User: The target is a fimbrial protein from Enterobacteriaceae.

Target sequence: MFRPMPGETIEVDLGDVFAANFRVVGHKPLGARTAELAIPVRCNTGNAGLVNVNLSLTATTDPSYPQAIKTSRPGVGVVVTDSQNNIISPAGGTLPLSIPDDADSIARMNVYPVSTTGVPPETGRFEATATVRINFD

Starting nanobody, numbered sequentially along the chain: QVQLVEYGGGSVQAGGYLRLSCVASGSTSSIILTGWYRQAPGKERELVASIFYDGSTNYADSVKGRFTISRDNAKNTVYLQMNSLKPEDTAVYYCAAVAYVSTTGDYWGQGTQVTVSS

In silico complex, binder last:
């Protein structure tokens, strides 16, 4: 079974969330899912030891809450964090890693929806896209 | 979602051999890493061997040269061939998988007991 590498599209389904729960700016609404992403990372520099790598996140930011990725639904944003729940800015924020050379490693990120305005959005589908790049900063 | 089931555990004398199987079902195309972990009573769970989607493998130092992890993609099965077994290998062996995306965390099987008698 073949798996996508950097440059491939990964679909993330965050499930259904009641619009009424989008009440607090920057907060995940009650009942919303957090999706855990596992991105394989491999470096081959010919060096022994650890290699420093950065994953950078680029997406259109939400105009009301720029720490979130803008979605197709006003009032709904998507936040990406590292495994320590630090927000990775969609305006080119980075996730630094130290990984063994010539070995496979996994970068982990969390993804969840948030209220960007504190006002419940209209009901309906929301979608967003983002790009993760490796070794660019 | 992914379900994992382990097979092949049992009792064997020191110096013997066992082969464990981990059969995956569900959304198996999303799996990027499958591994075998073990936990002896009163000890922390430890990684034994893992295999990445590209076929790369890793082994704990304590099993290098004795254990081999392999994969049959047509059967959605990952194997652990355990040779030259020692009493210290006695543990519950768990299969685990990491997917690109999960809302329930990593996937684990129920475990299978391996007992090595001296």

All structures and binding effects here are computed rather than measured.

Is the Y53I variant predicted to bind more or less avidly than the starting design?

Advisor: About equally, by prediction. The binder's Tyr53, in CDR2, lies against the target's Arg3, Met5 and Pro40, whereas the smaller isoleucine finds no lasting partner. Those ring contacts therefore seem dispensable here. The starting design remains the parent.

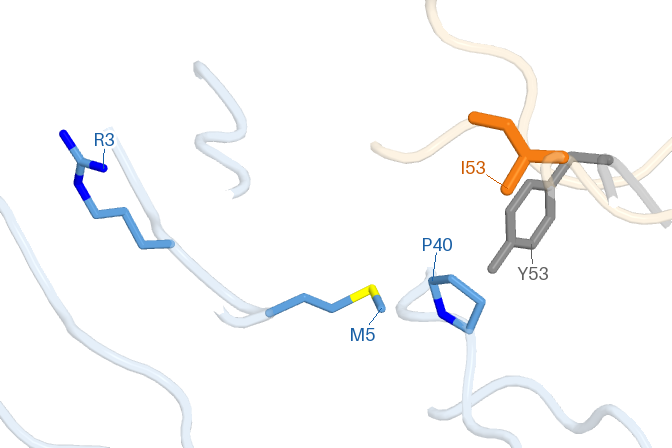
Y53I beside the target's Arg3, Met5 and Pro40, with the old side chain gray, the new one orange and target residues blue. These views use one predicted model apiece and draw its polar contacts as dashes; the text goes by what most predictions agree on, which may be fewer bonds.

User: Compared with the parent, does S29A/V101N improve predicted binding?

Advisor: No, predicted binding declines sharply, and the pair is dropped. In the parent, Ser29 in CDR1 touches the target's Met1, and Val101 in CDR3 rests on its Val12 and Leu37. The variant cannot be placed reliably on the target. Polar asparagine may suit that greasy patch poorly, but the two edits cannot be separated.

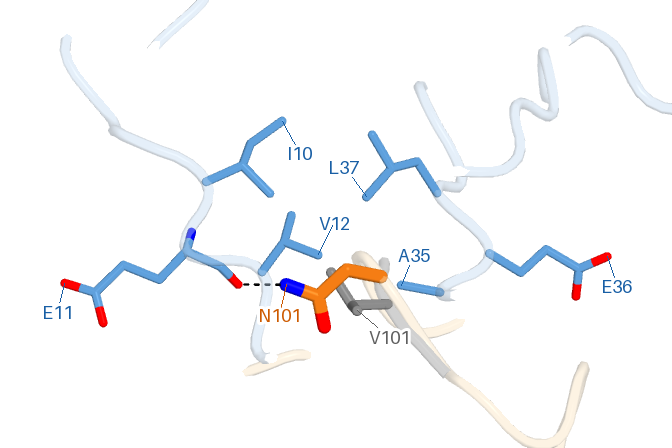
V101N with the target's Ile10, Glu11, Val12, Ala35, Glu36 and Leu37.

User: Is S56D expected to hold onto the target as well as the parent does?

Advisor: Yes, and even better in the model. Ser56 in CDR2 hydrogen-bonds to the target's Asp104. Aspartate bonds to that residue's backbone and forms a salt bridge with the target's Arg42, which the binder's Asp54 gives up. The new arrangement apparently outweighs having a negative charge near Asp104. S56D is carried forward.

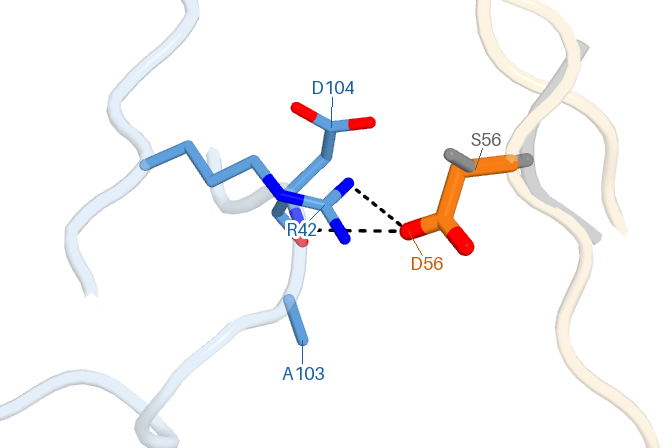
S56D near the target's Arg42, Ala103 and Asp104.

User: Tell me what F52W/Y100G does to predicted affinity.

Advisor: It lowers it greatly, leaving no dependable model of the complex, so the parent stays. Phe52 in CDR2 covers the target's Asp104, Ser105 and Ile106. Tyr100 in CDR3 contacts the target's Met5, Ile10 and Pro40 and pairs its backbone with Ala38. Glycine removes that ring and may loosen the loop, a plausible cause, though neither edit is isolated.

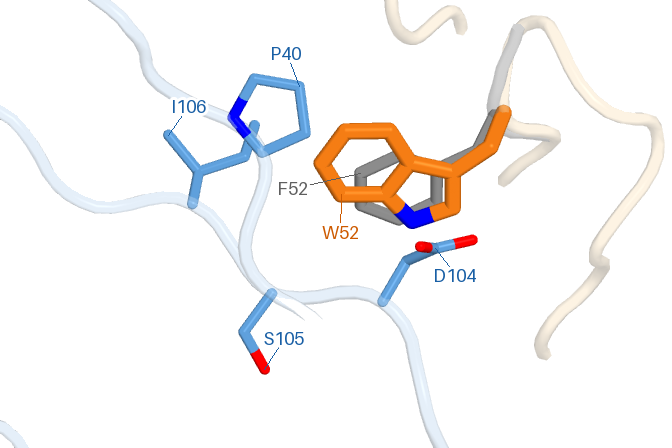
F52W laid onto the parent's pose, with the target's Pro40, Asp104, Ser105 and Ile106.

User: If we swap in L33Y, does the modelled hold change?

Advisor: Yes, it is predicted to hold on better. Leucine and tyrosine at this CDR1 position both touch the target's Ile106, so the direct contacts explain little. The binder's Asp54 regains its salt bridge with the target's Arg42, which hints at an indirect effect on CDR2. L33Y joins S56D in the parent.

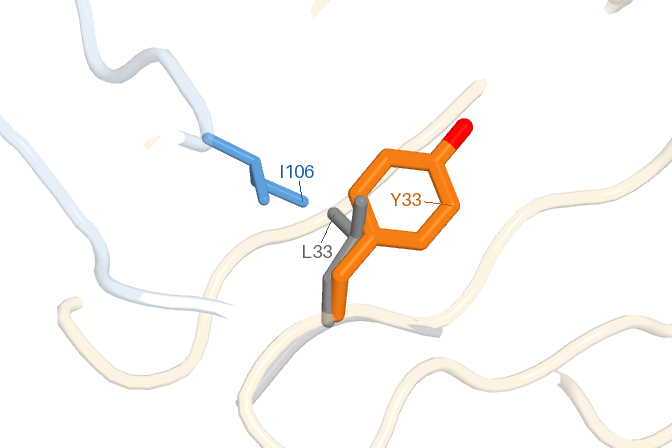
L33Y next to the target's Ile106.

User: Does T34V bind more or less avidly in the prediction?

Advisor: About equally, as modelled. Thr34 in CDR1 has no persistent contact with the target. Valine, similar in shape but with a methyl replacing the hydroxyl, meets the target's Phe2. That nonpolar pairing brings no clear gain by itself, and the parent keeps threonine.

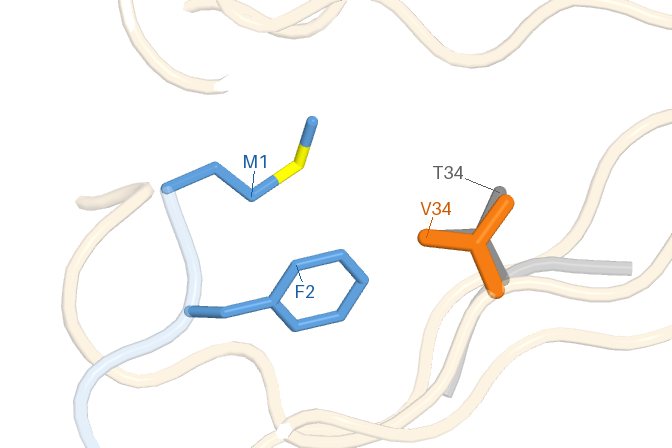
T34V with the target's Met1 and Phe2.

User: Does I32L improve computed binding?

Advisor: No, computed binding falls steeply, and the edit is set aside. Both side chains at this CDR1 position touch the target's Ala38, Pro40 and Ile106. The differences lie in CDR2: Tyr53 leaves the target's Pro40 and Asp56 loses its bond to the Asp104 backbone, while Asn58 gains a hydrogen bond to Asp104. Leucine's shape may unsettle its neighbours, but the contacts hardly explain so large a drop.

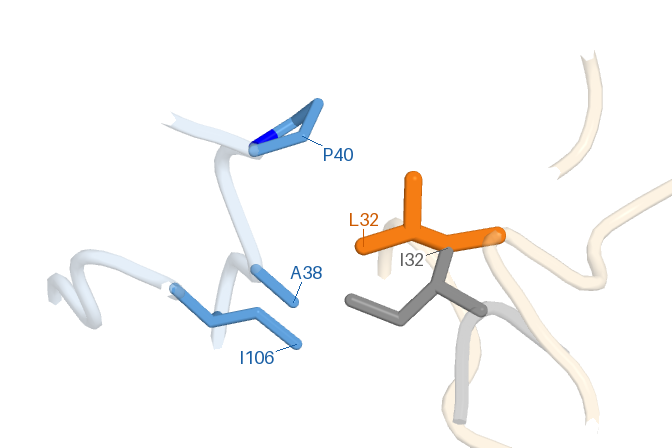
I32L against the target's Ala38, Pro40 and Ile106.

User: Is Y53F/D54F predicted to hold on as well as the parent?

Advisor: No, its predicted hold is weaker. Phe53 keeps tyrosine's contact with the target's Pro40. Phe54 trades the salt bridge to Arg42 for packing against Pro40, Arg42 and Asp104, plus a backbone hydrogen bond to Asp104. Meanwhile the binder's Val98 comes off the target's Ile106. A bulky ring may fit badly between charged residues, though the edits are not tested apart. Neither is kept.

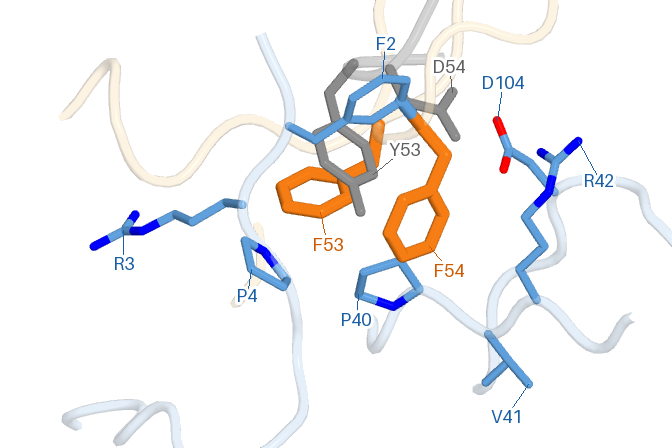
Y53F/D54F with target residues including Arg3, Pro40, Arg42 and Asp104.

User: What does F52V do to expected affinity?

Advisor: It lowers expected affinity drastically. The parent's Phe52 lies across the target's Asp104 and Ile106, and with valine no convincing bound arrangement emerges. As this is a lone edit, it suggests that the site needs a broad side chain, which short, branched valine cannot supply. Phe52 stays.

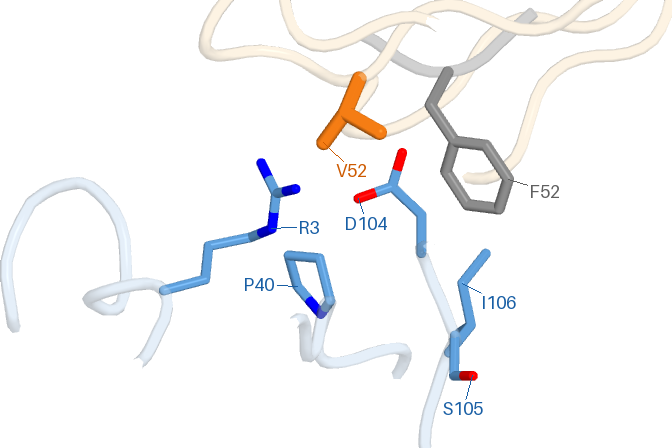
F52V facing the target's Arg3, Pro40, Asp104, Ser105 and Ile106.

User: With F52L/T103P swapped in, does the binder hold on any differently?

Advisor: Yes, it is predicted to lose much of its hold, and its placement becomes uncertain. Leucine removes the ring that covers the target's Asp104 and Ile106. Proline replaces Thr103, which rests on the target's Arg33 and Ala35, and could distort CDR3. The result fits a need for an aromatic residue at 52, but either edit could be responsible. The parent is unchanged.

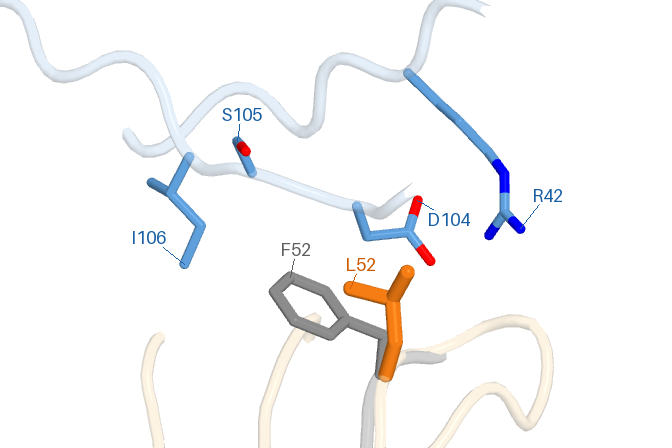
F52L laid onto the parent's pose, near the target's Arg42, Asp104, Ser105 and Ile106.

User: Is I32F/F52W modelled to bind more or less avidly?

Advisor: More avidly, by prediction. Phe32 keeps isoleucine's contacts with the target's Ala38, Pro40 and Ile106, and Trp52 extends from Asp104 and Ile106 to Pro40 and Ser105. The binder's Asn58 gains a hydrogen bond to Asp104, while Asp56 loses its bond to that backbone and Tyr33 leaves Ile106. The two larger rings may cover this patch more fully, and both enter the parent. Since tryptophan is tolerated here, Y100G looks the likelier cause of the earlier F52W/Y100G loss.

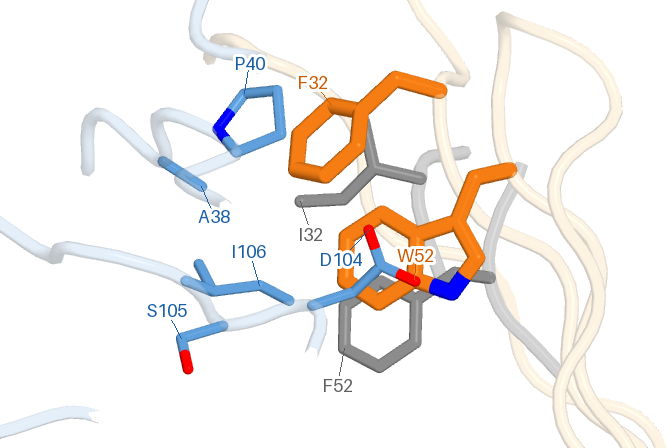
I32F/F52W over the target's Ala38, Pro40, Asp104, Ser105 and Ile106.

User: Does the reversion D56S improve predicted binding?

Advisor: No, predicted binding is on a par. Serine replaces the salt bridge to the target's Arg42 with a hydrogen bond and removes a like charge near Asp104. These effects may cancel, so aspartate's earlier advantage seems to depend on its surroundings. The parent retains Asp56.

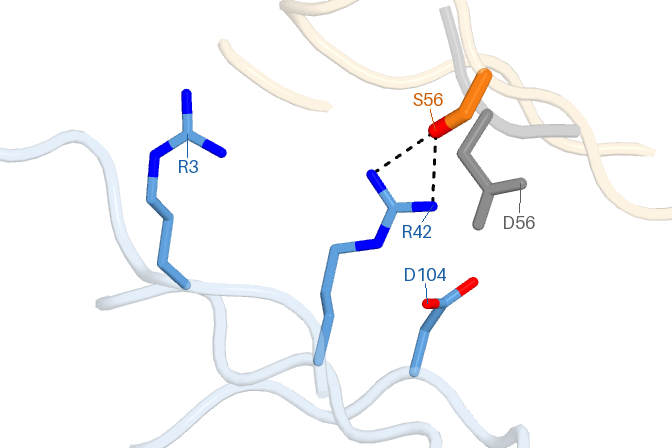
D56S near the target's Arg3, Arg42 and Asp104.

User: Is V101R/D106Q expected to hold on as well as before?

Advisor: No, the expected hold is far weaker, and the binder shifts on the target. Arg101 forms a salt bridge with the target's Glu11 in place of valine's packing on Val12 and Leu37. Gln106, also in CDR3, exchanges the salt bridge to the target's Arg108 for a hydrogen bond and touches its Ile106. The binder's Tyr33 picks up Pro40 and Asp104, but Phe32 loses Ala38, and both Phe32 and Trp52 leave Ile106. The new contacts apparently cannot replace that nonpolar packing. Both edits are discarded.

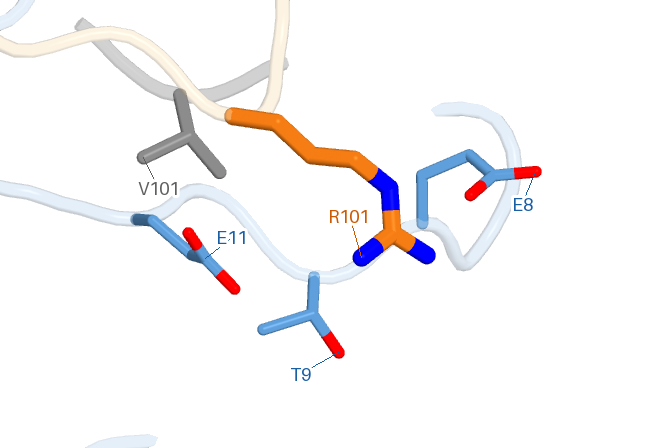
V101R near the target's Glu8, Thr9 and Glu11, with the parent laid onto the new pose.

User: Tell me how F32V/W52F affects computed affinity.

Advisor: It lowers computed affinity by a wide margin. Val32 reaches only the target's Pro40, giving up Ala38 and Ile106. Phe52 loses Ser105, and the binder's Val98 also parts from Ile106. Phenylalanine served at 52 in earlier parents, so the small valine is the stronger suspect, though this is unproven. The parent keeps Phe32 and Trp52.

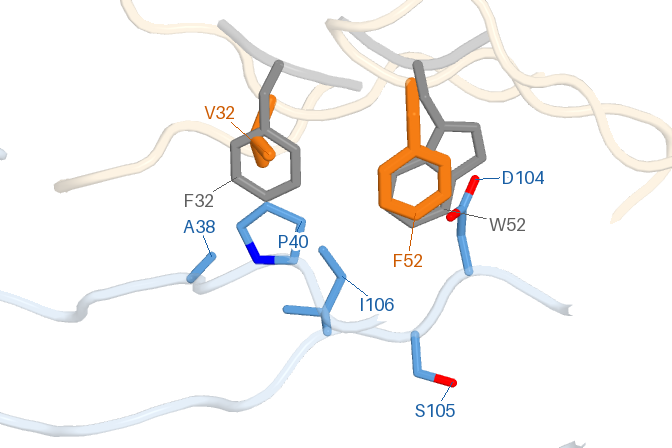
F32V/W52F with the target's Ala38, Pro40, Asp104, Ser105 and Ile106.

User: If we swap in T34V/D54T, is the predicted hold any different?

Advisor: Yes, it holds on better in the model. Val34 meets the target's Phe2, while Thr54 gives up Asp54's salt bridge, by now with the target's Arg3, and makes no stable contact. The binder's Asn58 also loses its bond to Asp104. However, the binder's Ile31 now touches Met1 and pairs backbones with Phe2, and Tyr53 leans on Phe2 too. Releasing Arg3 may let this end of the target chain settle against the binder. T34V alone was neutral in an earlier parent, so the gain could come from D54T or from the combination. Both are carried forward.

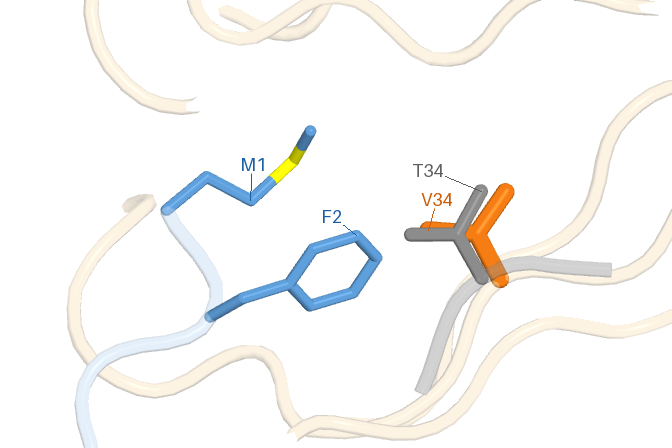
T34V beside the target's Met1 and Phe2.

User: Does V98I/D106E bind more or less avidly, as modelled?

Advisor: Much less avidly, by prediction. Ile98 in CDR3 touches the target's Ile106, as valine does, but Glu106 loses aspartate's salt bridge to the target's Arg108 and finds no regular partner. The binder's Tyr100 gains a hydrogen bond to the target's Met5 backbone. Glutamate may be too long for the bridge, or isoleucine may crowd its site. Neither edit is kept.

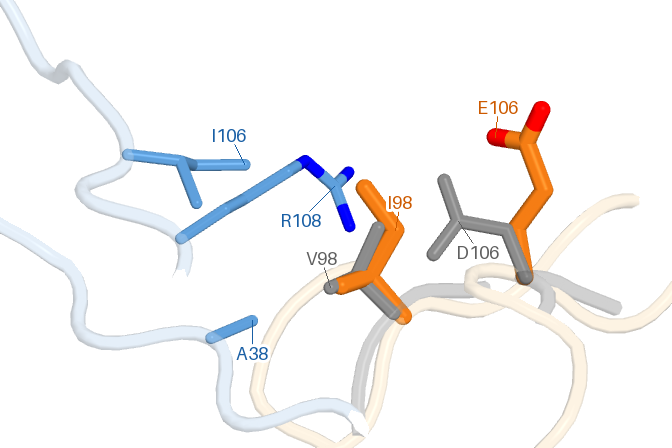
V98I/D106E with the target's Ala38, Ile106 and Arg108.

User: Which design is best overall, and what does this target want from a binder?

Advisor: The best carries I32F/L33Y/T34V/F52W/D54T/S56D. It is predicted to bind far better than the starting design, with a confidently modelled interface.

Final sequence: QVQLVEYGGGSVQAGGYLRLSCVASGSTSSIFYVGWYRQAPGKERELVASIWYTGDTNYADSVKGRFTISRDNAKNTVYLQMNSLKPEDTAVYYCAAVAYVSTTGDYWGQGTQVTVSS

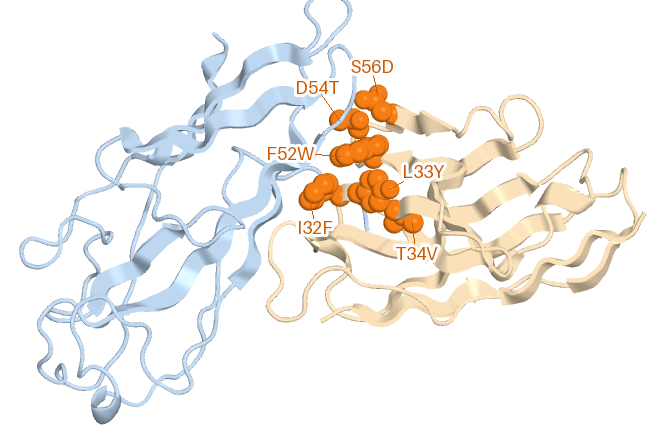
The final complex, with the target pale blue, the binder pale orange and side chains that differ from the start as orange spheres.

The predictions favor aromatic cover over the target's Ala38, Pro40 and Ile106, best supplied by Phe32 and Trp52 together, with tyrosine at 33 and Val98 also touching Ile106. They favor a largely nonpolar seat for the target's Phe2, which contacts the binder's Val34, Ile51 and Tyr53 and framework residues Arg71, Asn73 and Val78, while Ile31 pairs with its backbone.

In CDR3, they favor keeping Tyr100 against the target's Met5, Ile10 and Pro40, Val101 against Val12 and Leu37, and Asp106 paired with Arg108, although these positions were only changed alongside others. Tyr100 and Ser102 also bond backbone to backbone with the target's Ala38 and Glu36. Small polar residues suit CDR2 near the target's Arg42 and Asp104: threonine at 54, and aspartate or serine at 56.

The clearest things to avoid are leucine at 32 and valine at 52. On the weaker evidence of paired edits, the predictions also disfavor valine at 32, leucine at 52, a bulky ring at 54, glycine at 100, polar or charged residues at 101, and longer side chains at 106.